# Side-chain recognition between a minibinder and a DUF4160 domain-containing protein

Target, a DUF4160 domain-containing protein: MPIVSEFYGIKILMYWNDHMPSHFHAEYGDHKILVDIVNGSVLKGIFPSKQLKLVLAWCEIHKDELIRNWEAAKEHQNIQKINPLI

Starting minibinder, 89 residues: LSEAQRRDLRRRAIRVAELMAAEAPKSGVPVEAVRSAARRAKEALRRGRVRGAARIIRRFLERYDDGSDDFVLIAGILLLRLLERIAAQ

Here is the predicted structure of the unmutated complex.
């Protein structure tokens, strides 16, 4: 399960799934969410408010890189690391 | 960049400003200062005034950034970084 970024105790993970729109996973402690890359919104799960806003802000900054990784995963190609929040 | 790409980047910047303002009540920064900076930056972005929005956020950070892990300050730094990238296009 590839980790593409990590910041403030949050892990960002990506793998392709044809049952869902383009997305990434975020984990913080026992919390897990799926985030829609294009819309920058939670598809599933619950995060604490501050960590959620960190993830959503990070998504907006790196949206193009996230889309590129999704397409790479769809084509069974390597996923690239993405710079952490700061 | 295409017109569509520039419009998308401005929309993304507005979203970051909204996220910044949503945490204002929990911040060590005065709530009115956060909401004022976010509102003015968003208004500038809606008018295509990216450098104006960057100036608003830069002045906000110059006044309030104390190097802490306050989300409003982190979001402001990310927003400024995005605005500067848009302005360089």

The site lay along a helical stretch of the target from Ser49 to Asp64. Lys50 and Lys53 made one end basic, Glu60 and Asp64 gave the other acidic groups, and Leu54, Leu56, Ala57 and Ile61 offered nonpolar surface, as did the loop residues Tyr8, Leu85 and Ile86. The binder met this site with helix 1, which supplied salt bridges and packing, helix 4, whose contacts were mostly hydrophobic, and a loop.

All structures and effects on binding described here are computed estimates, not experimental measurements. Each design was made from the running best, initially the starting sequence, and compared with it.

## 1. R15L

The R15L design ranked far lower than the start. In binder helix 1, Arg15 had formed a salt bridge with target Glu60 and a hydrogen bond to the backbone of target Gly40. Leucine can make neither, and no reliable binding pose emerged.

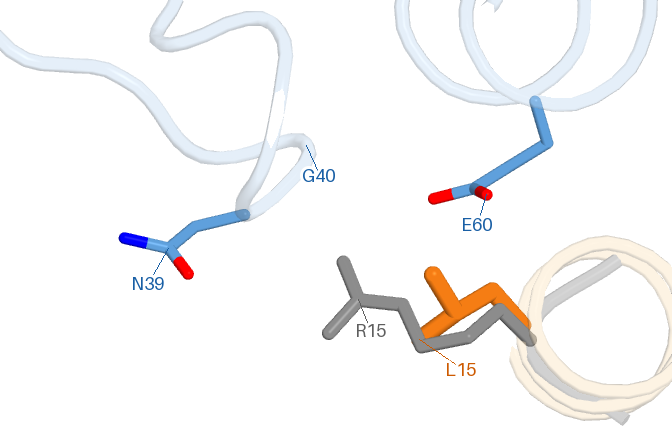
R15L laid onto the earlier pose, with the old side chain gray, the new one orange, and target Asn39, Gly40 and Glu60 blue. Only one of the repeated predictions is pictured each time, with dashes for its possible hydrogen bonds; the text counts only contacts that most of the models share.

## 2. R15S

With R15S at the same position, the design ranked lower than the start and could not be placed with confidence. Serine can form hydrogen bonds, but it is uncharged and probably too short to reach arginine's partners.

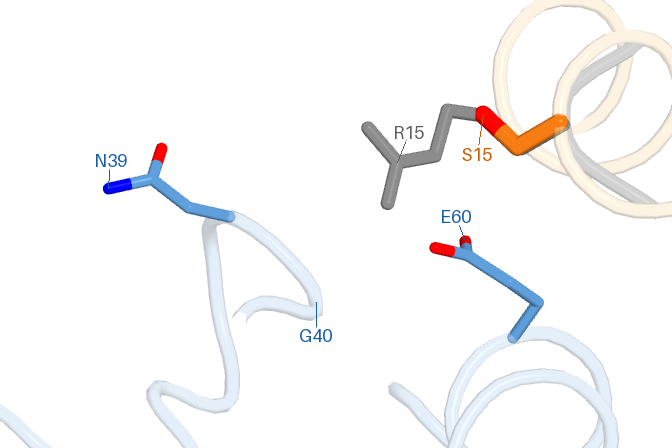
R15S overlaid on the earlier pose near target Asn39, Gly40 and Glu60.

## 3. R12H

R12H gave a much poorer predicted binder. Arg12, in helix 1, had paired with target Asp64, lain against target Glu60 and Lys63, and hydrogen-bonded to the Glu60 backbone. The variant's pose was uncertain, but the shorter, mostly neutral histidine presumably could not sustain this network.

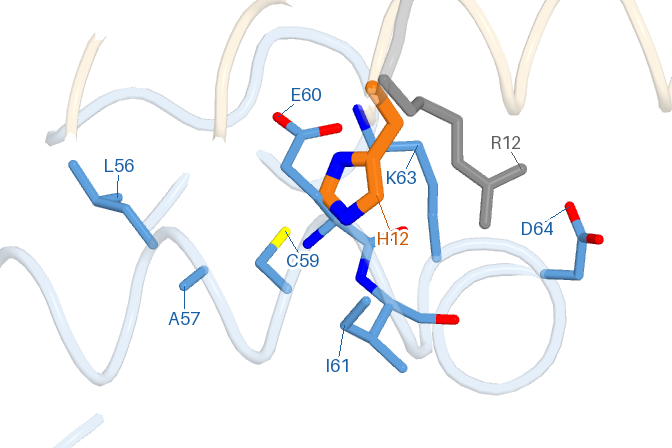
R12H overlaid on the earlier pose, with target residues including Glu60, Lys63 and Asp64.

## 4. V16Y

The design carrying V16Y ranked far worse. Val16 had rested against target Glu60 from the contact face of helix 1. A tyrosine ring may be too bulky to fit between the helices, although there was no dependable pose to confirm a clash.

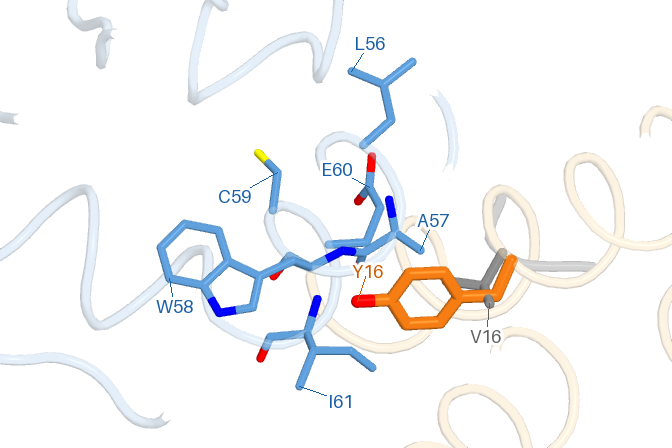
V16Y overlaid on the earlier pose beside target Leu56 through Ile61.

## 5. R85F

R85F, in binder helix 4, ranked lower. Arg85 had donated a hydrogen bond to the backbone of target Ile61. The phenylalanine side chain has no donor, which may explain both the decline and the uncertain placement of this design.

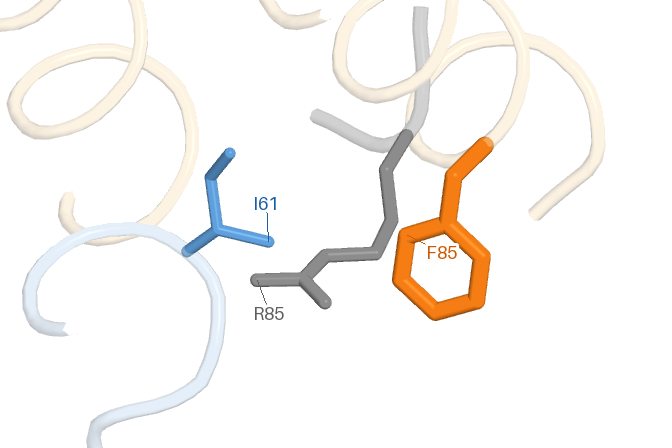
R85F beside target Ile61.

## 6. A22Y

The A22Y mutation produced a poorer predicted binder. The methyl group of Ala22, in helix 1, had touched target Lys53, the salt-bridge partner of binder Glu23. A large ring might crowd that pair, but the variant's pose was too doubtful to tell.

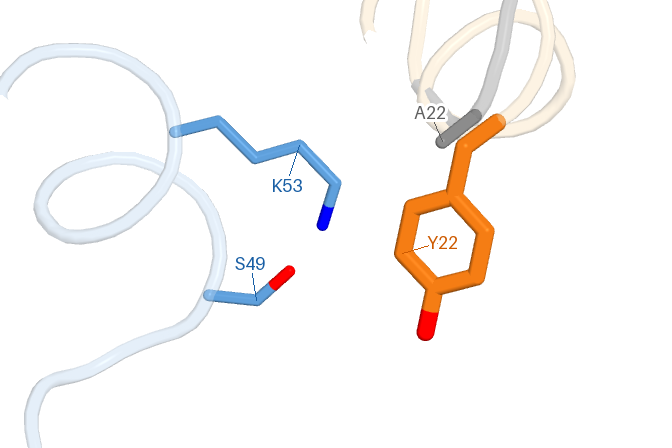
A22Y overlaid on the earlier pose near target Ser49 and Lys53.

## 7. R15T

R15T ranked worse than the start, with no trustworthy pose. Threonine, like leucine and serine, cannot form a salt bridge with target Glu60. Since polar and nonpolar replacements alike fell behind, arginine's charge and reach were probably what suited this position.

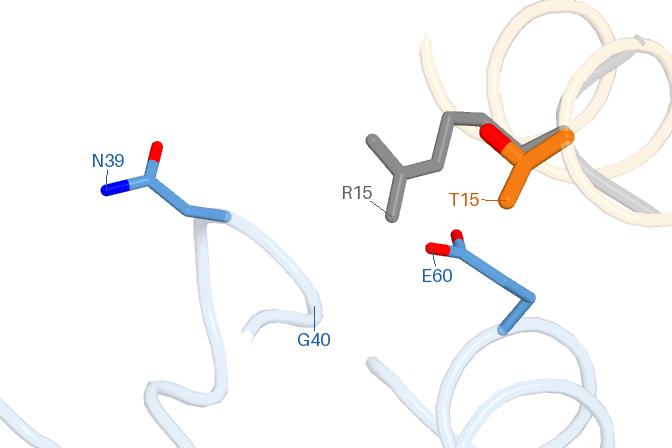
R15T overlaid on the earlier pose near target Asn39, Gly40 and Glu60.

## 8. I74M

With I74M, the design ranked far lower. Ile74, in helix 4, had nestled among target Tyr8, Leu85 and Ile86. Methionine is also hydrophobic, yet the complex became ill defined, suggesting that this patch favored isoleucine's stiffer, branched shape.

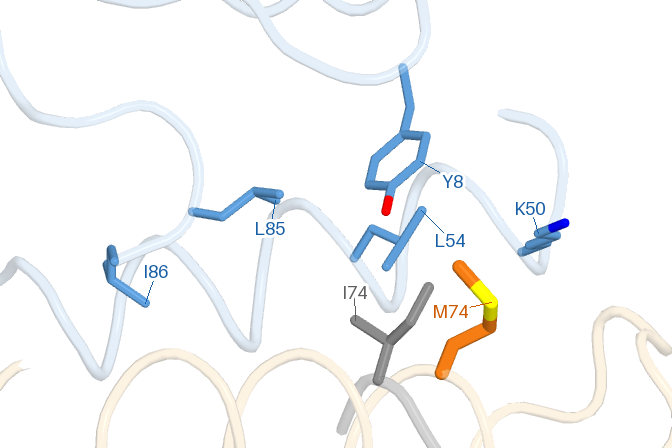
I74M among target Tyr8, Lys50, Leu54, Leu85 and Ile86.

## 9. L82R

The L82R design was a much poorer predicted binder. Leu82, in helix 4, had made a hydrophobic contact with target Ile61. Arginine would bring a charge to that nonpolar surface, probably at a cost in lost hydration, and no convincing pose was found.

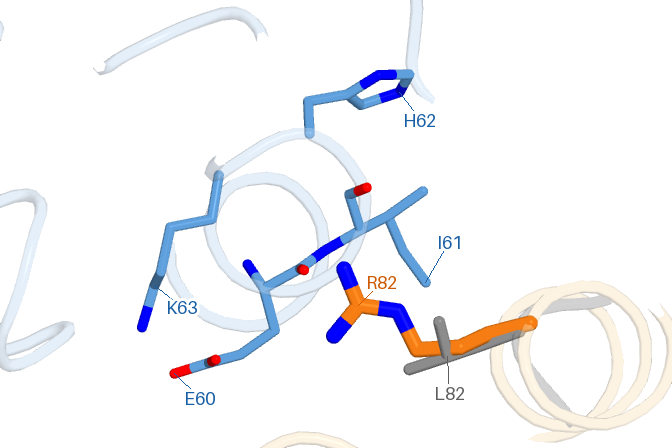
L82R overlaid on the earlier pose beside target Glu60, Ile61, His62 and Lys63.

## 10. L82F

The L82F design ranked far higher and became the running best. Phe82 met target Ile61 as leucine had, and its broad ring may have covered that residue more fully. Elsewhere, binder Val16 gained contact with target Ala57, while the backbone hydrogen bond between binder Asp69 and target Lys50 was lost.

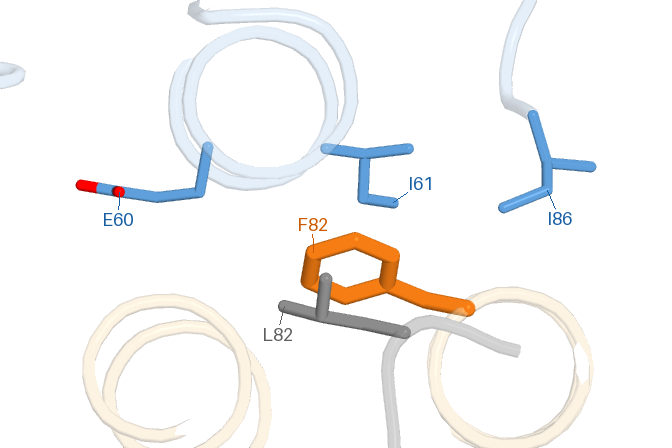
L82F with target Glu60, Ile61 and Ile86.

## 11. L19A

Added to the Phe82 design, L19A ranked far worse. Leu19, in helix 1, had spanned target Lys53, Leu56 and Ala57. Trimming it to a methyl group probably left a gap in the middle of the interface, and the binder no longer had a well-defined position.

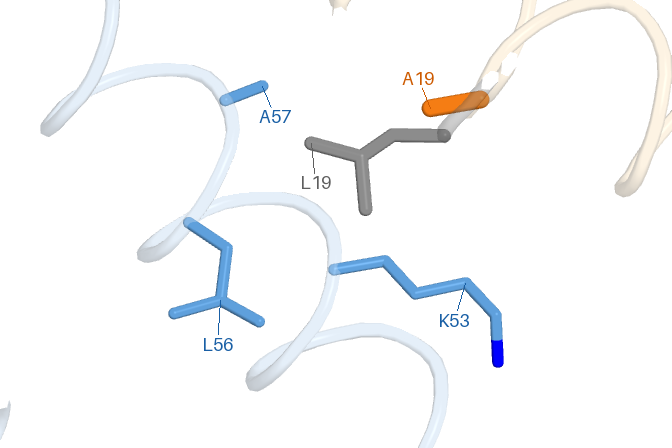
L19A facing target Lys53, Leu56 and Ala57.

## 12. F71G

F71G ranked better and joined L82F in the running best. Phe71, in helix 4, had leaned on target Lys50, Lys53 and Leu54, whereas Gly71 only grazed Lys50 and Leu54. Binder Glu23 gained contact with target Lys50, binder Lys26 reached target Ser49, and binder Asp69 recovered its backbone hydrogen bond to Lys50, though binder Ala22 parted from target Lys53. Removing the ring may have let the neighboring polar groups settle against the basic end of the site.

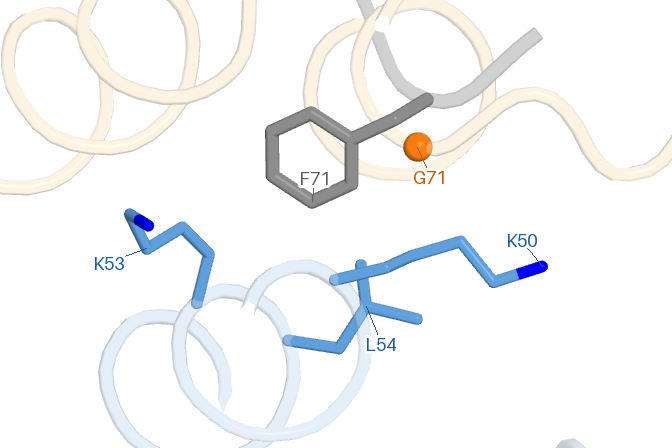
F71G with target Lys50, Lys53 and Leu54.

## 13. L19E

L19E made a much poorer predicted binder than the running best, with an unresolved pose. Leu19 had covered target Leu56 and Ala57, neither of which offers a carboxylate a partner. Together with L19A, this suggested a need for both bulk and hydrophobicity.

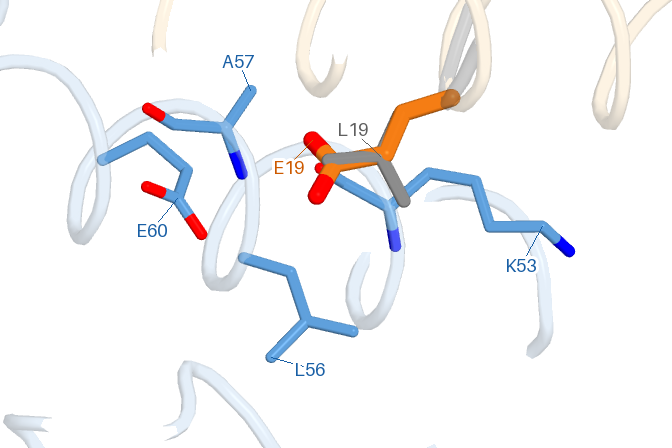
L19E overlaid on the earlier pose near target Lys53, Leu56, Ala57 and Glu60.

## 14. F82V

The F82V design ranked far lower and had no reliable pose. Valine was probably too short to replace the ring against target Ile61. The residues tried here were consistent with a preference for a side chain both large and nonpolar.

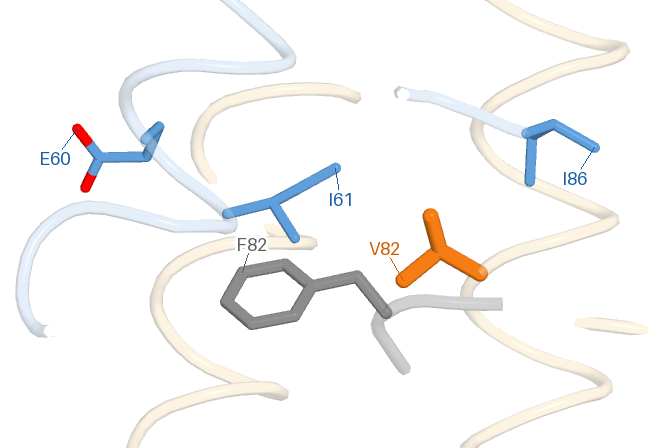
F82V with target Glu60, Ile61 and Ile86.

## 15. E23Y

E23Y, in binder helix 1, ranked far worse. Tyrosine kept glutamate's packing against target Lys50 and Lys53 but gave up the salt bridge to Lys53 and the hydrogen bond to target Ser49. Farther away, binder Arg12 lost its packing with target Glu60, and binder Arg85 its hydrogen bond to target Ile61, perhaps because the whole binder shifted.

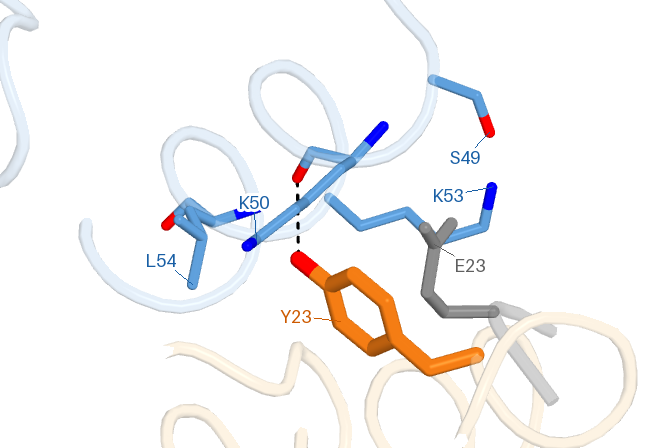
E23Y with target Ser49, Lys50, Lys53 and Leu54.

## 16. E23T

With E23T, the design was a much poorer predicted binder. Thr23 retained only packing against target Lys53. Binder Ala22 regained contact with that lysine, and binder Lys26 left target Ser49. A large and a small neutral residue had both fallen well behind, pointing to the carboxylate as the likely asset.

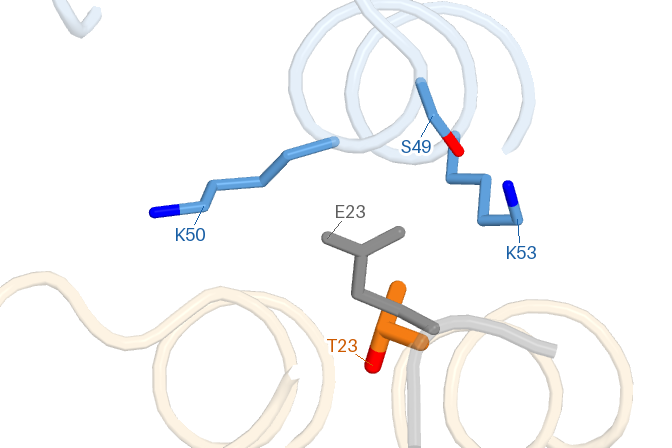
E23T with target Ser49, Lys50 and Lys53.

## 17. D69Y

The binder loop mutation D69Y ranked far lower. Tyr69 preserved the backbone hydrogen bond to target Lys50 and added contact with target Tyr8, but lost aspartate's salt bridge to Lys50. That loss apparently outweighed the gains, which also included binder Ala22 touching target Lys53 and binder Lys26 hydrogen-bonding to target Ser49.

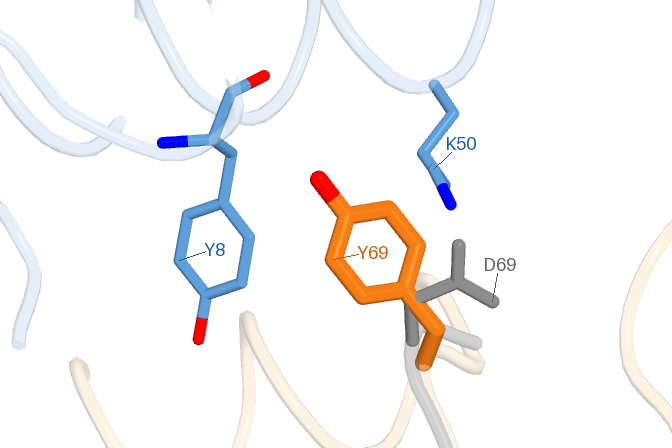
D69Y with target Tyr8 and Lys50.

## 18. K26E

K26E ranked about level with the running best and was not carried forward. Lys26, in helix 1, had touched target Ser49, whereas Glu26 found no lasting partner. Binder Leu19 and Ala22 gained contact with target Lys53, and binder Glu23 lost its hydrogen bond to Ser49. The contacts with that serine therefore seemed minor or readily offset.

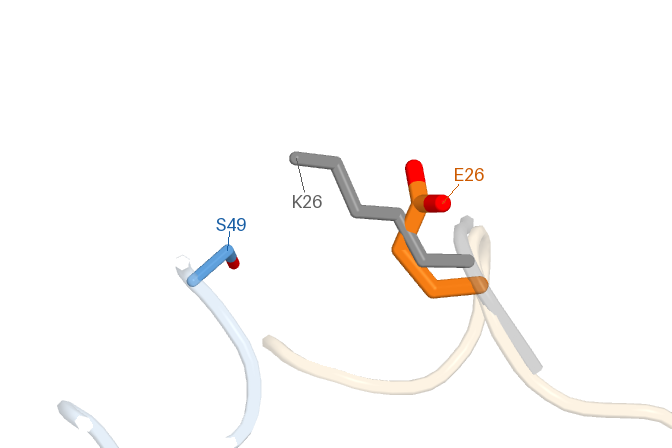
K26E beside target Ser49.

## 19. L78A

L78A ranked far higher and became the running best. Ala78, in helix 4, kept leucine's contact with target Leu85. Binder Ile74 and Ile77 gained contact with target Ile86 as binder Arg81 lost it, and binder Lys26 parted from target Ser49. The smaller side chain may have let helix 4 seat its isoleucines more snugly against the target loop.

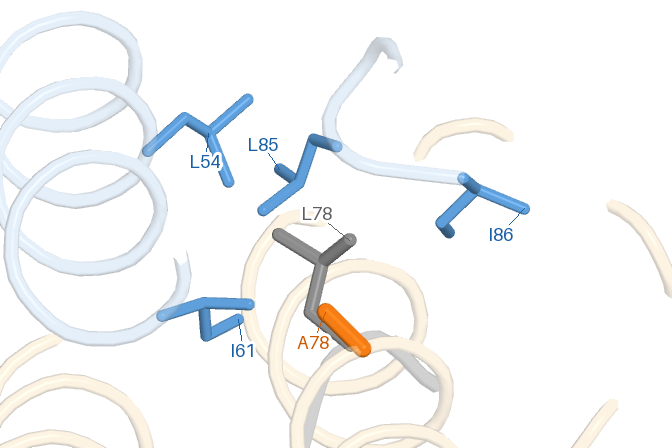
L78A with target Leu54, Ile61, Leu85 and Ile86.

## What the target wants from a binder

The best design overall combined F71G, L78A and L82F. It ranked far higher than the start, and its interface was predicted with confidence.

Final sequence: LSEAQRRDLRRRAIRVAELMAAEAPKSGVPVEAVRSAARRAKEALRRGRVRGAARIIRRFLERYDDGSDDGVLIAGIALLRFLERIAAQ

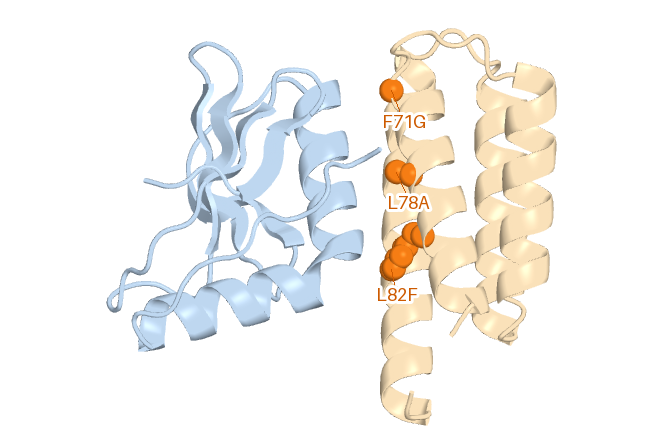
The whole final complex, with the target pale blue, the binder pale orange and the side chains that differ from the start as orange spheres.

On binder helix 1, the predictions favored complementary charges flanking a nonpolar center. Arg12 and Arg15 paired with target Asp64 and Glu60, and Glu23 with target Lys53. Between them, compact Val16 and larger Leu19 covered the surface around target Ala57, while position 22 fared better as alanine than as tyrosine. In the binder loop, Asp69 was preferred beside target Lys50.

On helix 4, the predictions favored a size matched to each position: branched Ile74 against target Tyr8, Leu54 and Ile86, a large nonpolar Phe82 against target Ile61, and small residues at 71 and 78. Binder Arg85 added a hydrogen bond to the Ile61 backbone.

The predictions disfavored neutralizing the binder's salt-bridging residues, placing a charge or a short side chain at 19 or 82, putting tyrosine at 16 or 22, and exchanging Ile74 for methionine or Arg85 for phenylalanine.